# A nanobody interface on a YCII-related domain

An asparagine projecting from a helix is the landmark of this site on the target, a YCII-related domain-containing protein. Leucines and charged residues surround it, with a tyrosine and an arginine nearby on strands. The binder is a 114-residue nanobody (VHH). The structures and binding effects described here may be plausible, but all are computed rather than measured.

Target sequence: MFIANLKYKKSLEEVNKVLESHLEYLDKYYKKGKFICSGRRFFPEMGGIILFNSDNLEEAKKIMYEDPFYTEEIADYEIIEFEAKIYDEKFSDFLISK

Starting nanobody: QVQLVESGGGLVQAGGSLRLSCAASGSISDIILIGWYRQAPGKQRELVAAISFLGVITYADSVKGRFTLSRDNAKNTVYLQMNSLKPEDTAVYYCNVWLRSSYWGQGTQVTVSS

Here is the predicted structure of the unmutated complex.
């Protein structure tokens, strides 16, 4: 399971200009069952978070590099792989990414 | 699901004003993005004005200082106040709302005569 931690490199005005394209990209991967949750990061500074499933780190990077926020240099990406070992019962539906 | 109904377009002389409205059939208080877009014949659709959950309003450079985006959450309505209109503002104007998914209105024609 993966987290992408997005750090904005441009103003929020510039982010808004690319946001529609970014939302279309997110919708594509939600429909594929890869993306679980995404939203605004408040701390340490304004940015984004994407929680997603991928088969491996190489695929995870390919998915992130398709993001308009990546191709338009809106954000830098930190990709974190982790194991969902302990979780709320309501979260279990997202652990079966197929 | 949300339906969007645009209104307020029409024919206006250069220097005039119009107010576009986009009425949503459901709540718009939890939006990700609300935007006005326009498309002139033979041109690509372009952003005019947008507000996002990031709390910033963005305007296209060509409309800054002339157009104002606003919303009334109690009426589930988004507005575009267009002042000092120019012939180059002639286009079909579309409302777009992102909640959990994207919703588009059918467009309203704005024609600015010289």

Numbering is sequential along each chain, with no antibody scheme applied. In the starting model, the landmark asparagine, N16, forms hydrogen bonds with S52, T58 and the backbone of V56 in the binder's CDR2. The binder's I32, L33 and W98 gather around target L23, while framework residues R45 and K64 form salt bridges with target E20 and E13, respectively. Each variant is built on and compared with the current lead, the best design so far.

## CDR1 and CDR2 along the helix

If L33P/T58N is engineered into the starting binder, the target is predicted to find it a far looser partner. In the lead, L33 rests against target L19, E20 and L23, and T58 hydrogen-bonds to target N16 and the backbone of E13. The variant cannot be placed reliably, so its contacts are unknown. Proline may distort CDR1, and asparagine may not reproduce threonine's bonding geometry, but the two effects cannot be separated.

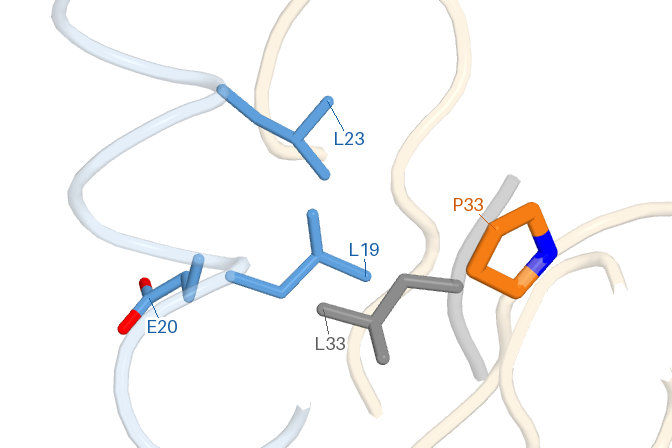
L33P is laid onto the earlier design's pose beside target L19, E20 and L23, with the old side chain gray, the new one orange and target residues blue. Throughout, dashed lines are the polar contacts of just the one model drawn; the text follows the consensus of the predictions, so the two can differ.

The binder is changed by L54F in CDR2, and what follows is a large enhancement of predicted binding. Leucine here touches target L12, V15 and R40. Phenylalanine keeps those partners and also reaches Y8 and M46, so its broad ring probably fills this largely nonpolar pocket more completely. This variant becomes the current lead.

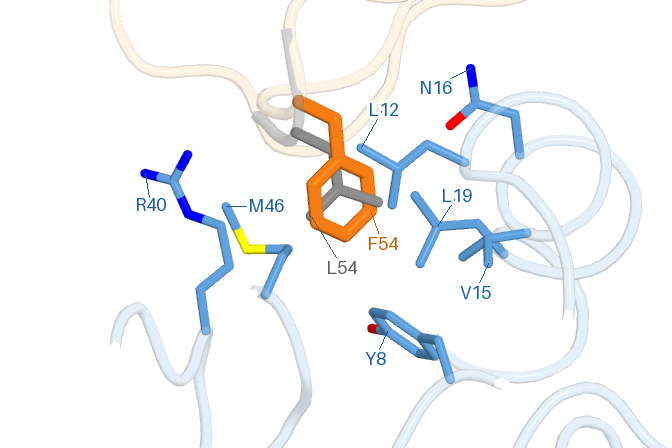
L54F is shown among target residues including Y8, L12, V15, R40 and M46.

Versus the current lead, the S52D/V56I variant is expected to be a much weaker binder. S52 and the V56 backbone normally bond to target N16, with the valine side chain against target L12 and E13. No dependable model of the variant complex emerges. A new charge beside N16 or added bulk against the helix could each disturb this arrangement.

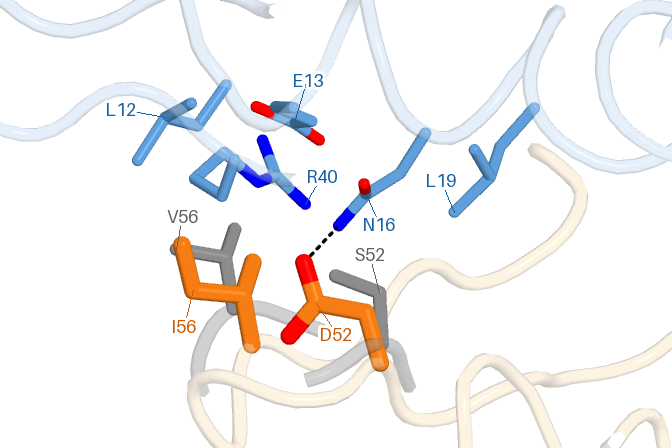
S52D/V56I is shown with target L12, E13, N16, L19 and R40.

## The patch around target L23

With L33G/W98F built in, the target is predicted to find the binder a far looser partner. The lead's L33 covers target L19, E20 and L23, while W98 in CDR3 lies on L23 and E24. The variant's placement is too uncertain to read contacts from. Both mutations remove nonpolar surface, and glycine adds flexibility, so either could contribute.

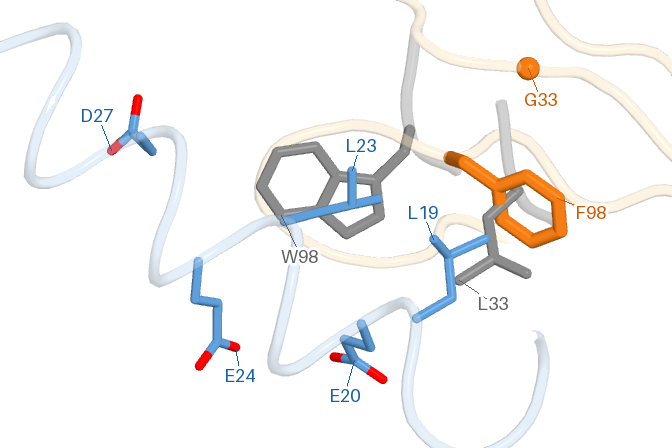
L33G/W98F is shown with target L19, E20, L23, E24 and D27.

## The pocket beside target Y8

The mutation F54W has no net effect on modelled binding, and the lead keeps phenylalanine. Tryptophan retains contact with target Y8, L12, R40 and M46, adds a hydrogen bond to Y8 and reaches F42, but gives up V15. The pocket seems to accept either aromatic ring, with gains and losses roughly balanced.

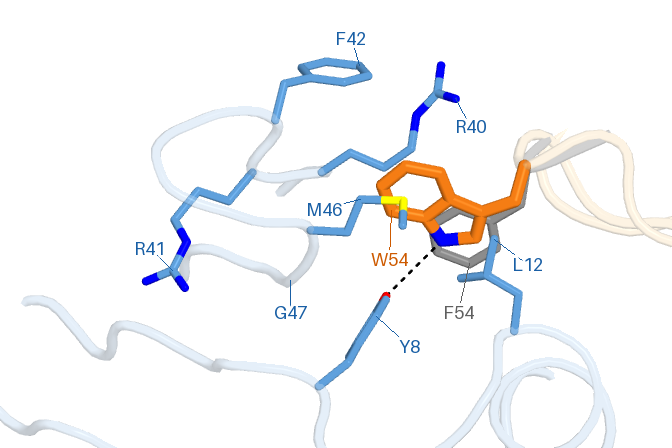
F54W is shown among target residues including Y8, L12, R40, F42 and M46.

## Target E20 and the binder's supporting residues

Against the current lead, the N96L variant is predicted to be the stronger binder. Asparagine at this CDR3 position only grazes target E20. Leucine settles against it, and the binder's W104 now meets E20 too. A glutamate has a nonpolar stem beneath its charged tip, and better packing around that stem may explain the gain. N96L is carried forward.

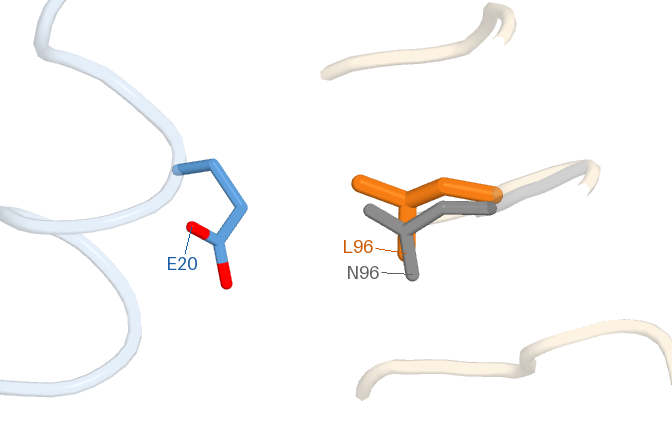
N96L is shown beside target E20.

If I34L/S102G is added, the target is expected to find the binder a tighter partner. Neither position, in CDR1 and CDR3 respectively, holds a steady target contact before or after, and the binder's L47 loses its contact with target K17. The contacts do not explain this improvement. Both mutations join the current lead, with their individual contributions unknown.

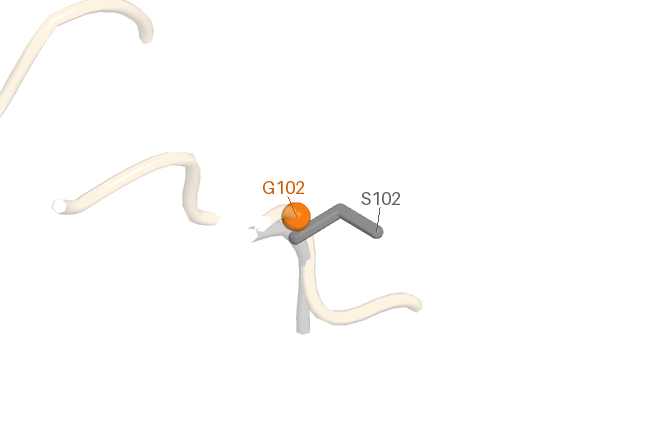
S102G is shown with no target residue close enough to draw.

## CDR1 and CDR2, from target L23 to R40

The binder is changed by I32F/S52R, and the computed result is severe impairment. In the lead, I32 touches target L23 and S52 bonds to target N16. The variant has no trustworthy bound arrangement. Both replacements are larger, so crowding is plausible, particularly where a long, charged arginine replaces serine, but neither mutation is isolated.

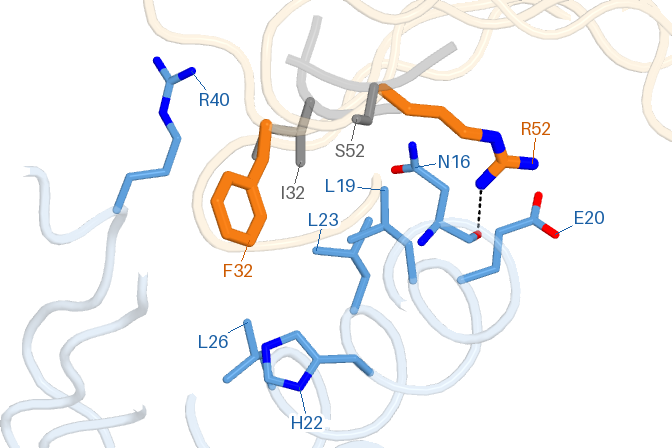
I32F/S52R is shown with target residues including N16, L19, L23 and R40.

Compared with the current lead, the F54L variant is modelled as the weaker binder. Restoring the original leucine keeps contact with target L12 and V15 but loses Y8, R40 and M46. The ring's reach evidently still matters after the mutations accepted elsewhere.

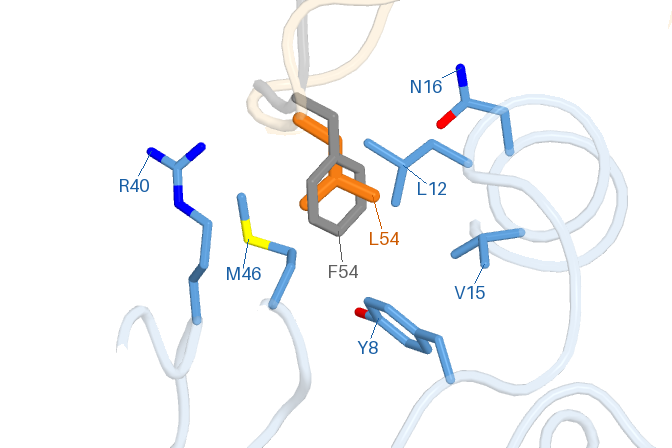
F54L is shown with target Y8, L12, V15, N16, R40 and M46.

With I32T in place, the target is predicted to find the binder an essentially unchanged partner. Threonine touches target L23 as isoleucine does. Both side chains branch close to the backbone, and threonine's methyl group may be enough for this contact. The lead retains I32.

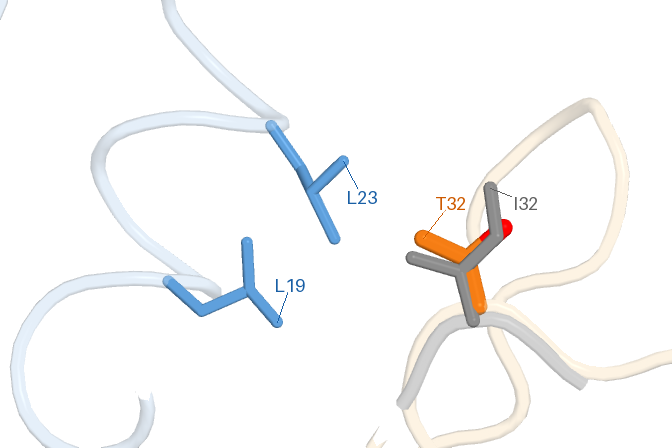
I32T is shown beside target L19 and L23.

The paired mutations S52N/F54V bring a large impairment of predicted binding. N52 preserves serine's hydrogen bond to target N16 and also rests against that residue, whereas V54 merely brushes L12 and R40 in the pocket that phenylalanine fills. The bond from the binder's F53 backbone to target R40 disappears, as do V56's packing against target E13 and T58's bond to the E13 backbone. Binder L47 regains target K17. The emptied pocket is a likely cause, though this pair alone cannot establish it.

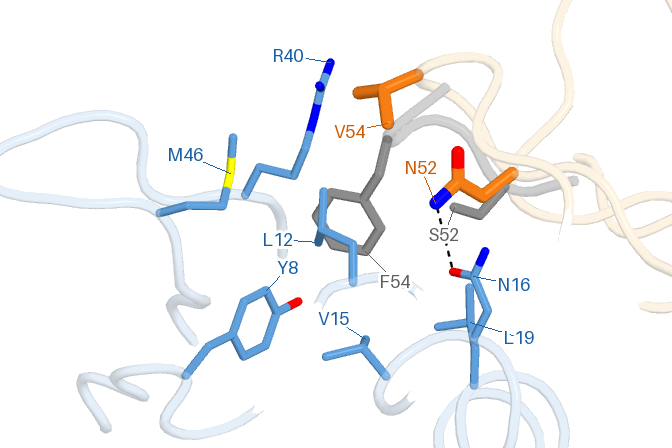
S52N/F54V is shown with target residues including Y8, L12, N16, R40 and M46.

Versus the current lead, F54V alone is expected to give a far weaker binder. Valine touches target L12 and R40 but misses Y8, V15 and M46, and binder T58 again loses its bond to the target's E13 backbone. Valine appears too short for the pocket. It suffices for a large loss without S52N, although that does not show S52N to be harmless.

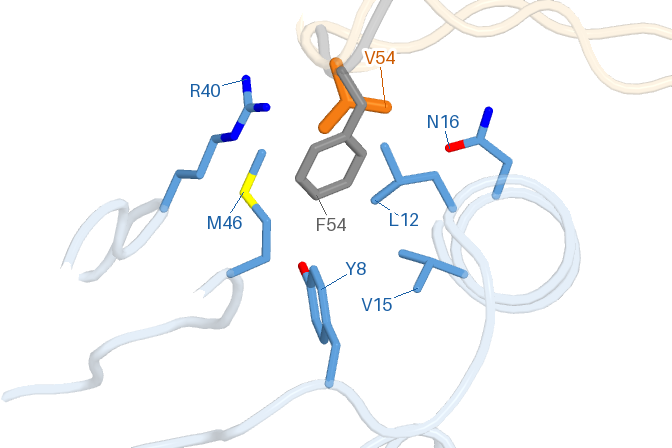
F54V is shown with target Y8, L12, V15, N16, R40 and M46.

## CDR2 across target E13, N16 and R40

If Y59A is introduced, the target is predicted to hold the binder about as tightly as before. Tyrosine and alanine alike make only glancing contact with target E13 and K17, which suggests that this ring contributes little. Elsewhere, binder L47 picks up K17, while V56 loses E13 and T58 loses its bond to the E13 backbone. The mutation is not carried forward.

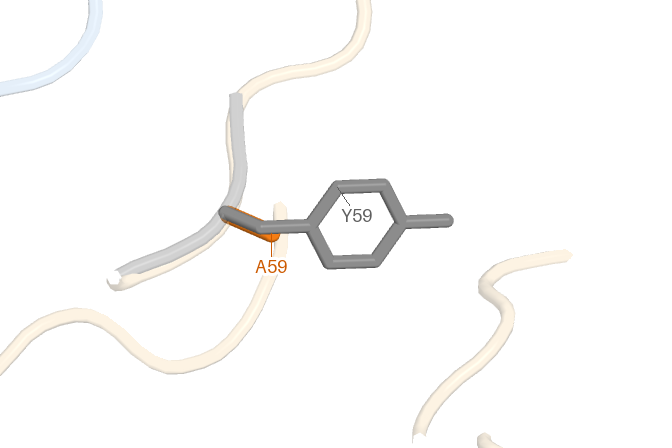
Y59A is shown with no target residue near enough to draw.

The binder is changed by S52Y/F53W, and modelled binding falls sharply. Y52 lies against target N16 and L19 without serine's hydrogen bond. W53 still rests on target R40 but lacks the backbone bond that F53 makes. Binder F54 also loses target Y8 and V15, and V56 loses E13, suggesting that the added bulk shifts CDR2 out of its seat.

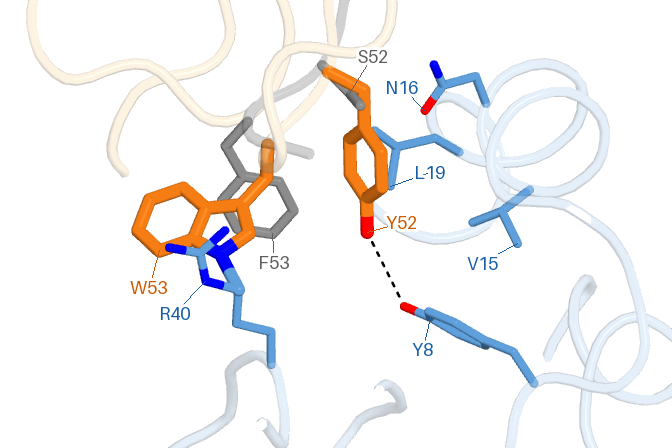
S52Y/F53W is shown with target Y8, V15, N16, L19 and R40.

Beside the current lead, the F54E variant is predicted to be a much weaker binder. Glutamate forms a salt bridge with target R40 in place of all the ring's packing. Binder F53 loses its backbone bond to R40, and V56 comes away from target L12 and E13. Pairing with the arginine apparently cannot repay the cost of leaving a mostly nonpolar pocket unfilled.

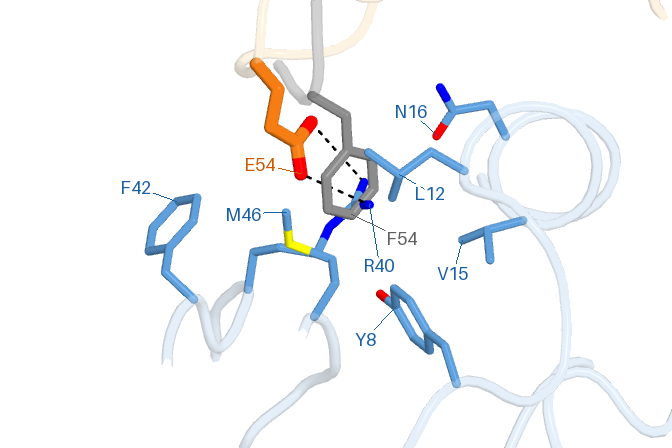
F54E is shown among target residues including Y8, L12, V15, R40 and M46.

## The helix face around target E20 and L23

With W98M engineered in, the target is expected to find the binder a looser partner. Tryptophan covers target L23 and E24, whereas methionine contacts E20 and L23. Other packing is lost too: binder L33 with target L23, Y37 with E20, and T58 with N16. The broad, rigid ring may seat the binder on the helix in a way that a flexible chain cannot.

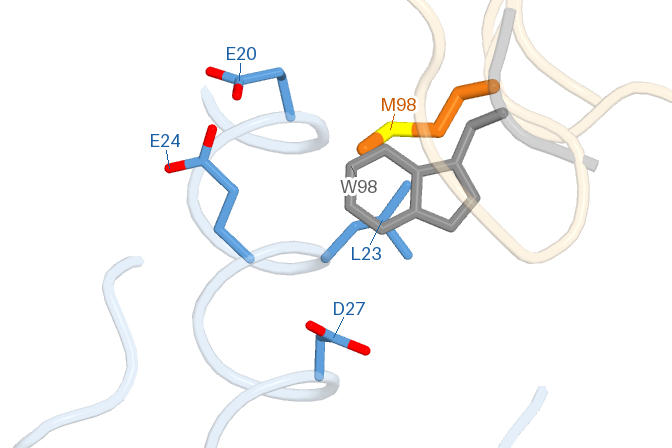
W98M is shown with target E20, L23, E24 and D27.

The binder is changed by L33Y/A50V, and what follows is a large impairment of computed binding. Y33 keeps leucine's contacts with target L19, E20 and L23, and adds both packing against N16 and a hydrogen bond to its backbone. Binder position 50 scarcely meets N16 with either side chain. These contacts do not account for the loss, and neither mutation can be singled out.

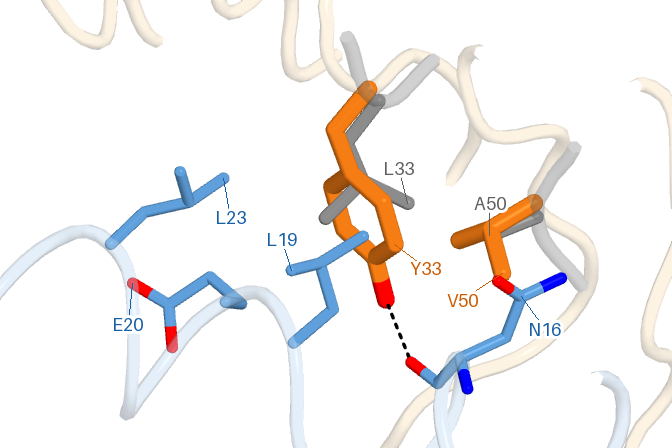
L33Y/A50V is shown with target N16, L19, E20 and L23.

## The interface as a whole

The best design overall carries I34L/L54F/N96L/S102G. Its interface is modelled with confidence, and it is predicted to bind far better than the starting nanobody.

Final nanobody: QVQLVESGGGLVQAGGSLRLSCAASGSISDIILLGWYRQAPGKQRELVAAISFFGVITYADSVKGRFTLSRDNAKNTVYLQMNSLKPEDTAVYYCLVWLRSGYWGQGTQVTVSS

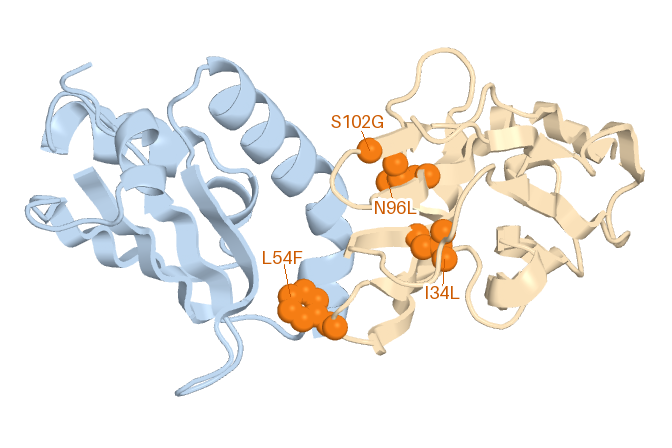
The final complex is shown with the target pale blue, the binder pale orange and the side chains that differ from the start as orange spheres.

The predictions most clearly favor a large aromatic side chain at binder position 54, in the pocket formed by target Y8, L12, V15, R40 and M46. Phenylalanine and tryptophan serve about equally, leucine is poorer, and valine and glutamate are far poorer. Along the helix, they favor leucine over asparagine at 96, against target E20, and tryptophan over methionine at 98, against L23 and E24. I34L/S102G helps as a pair for reasons the contacts leave open, while position 32 tolerates threonine and 59 tolerates alanine.

The favored design also keeps L33 on the helix, the framework salt bridges from R45 and K64, and the hydrogen bonds to target N16 from S52, T58 and the V56 backbone. Every variant altering L33 or S52 fares far worse, though always with a second mutation, so leucine at 33 and a small polar residue at 52 are cautious choices rather than demonstrated requirements. The predictions argue against crowding CDR2 around target N16, shrinking the aromatic residues at 54 and 98, or trading the pocket's nonpolar packing for a salt bridge.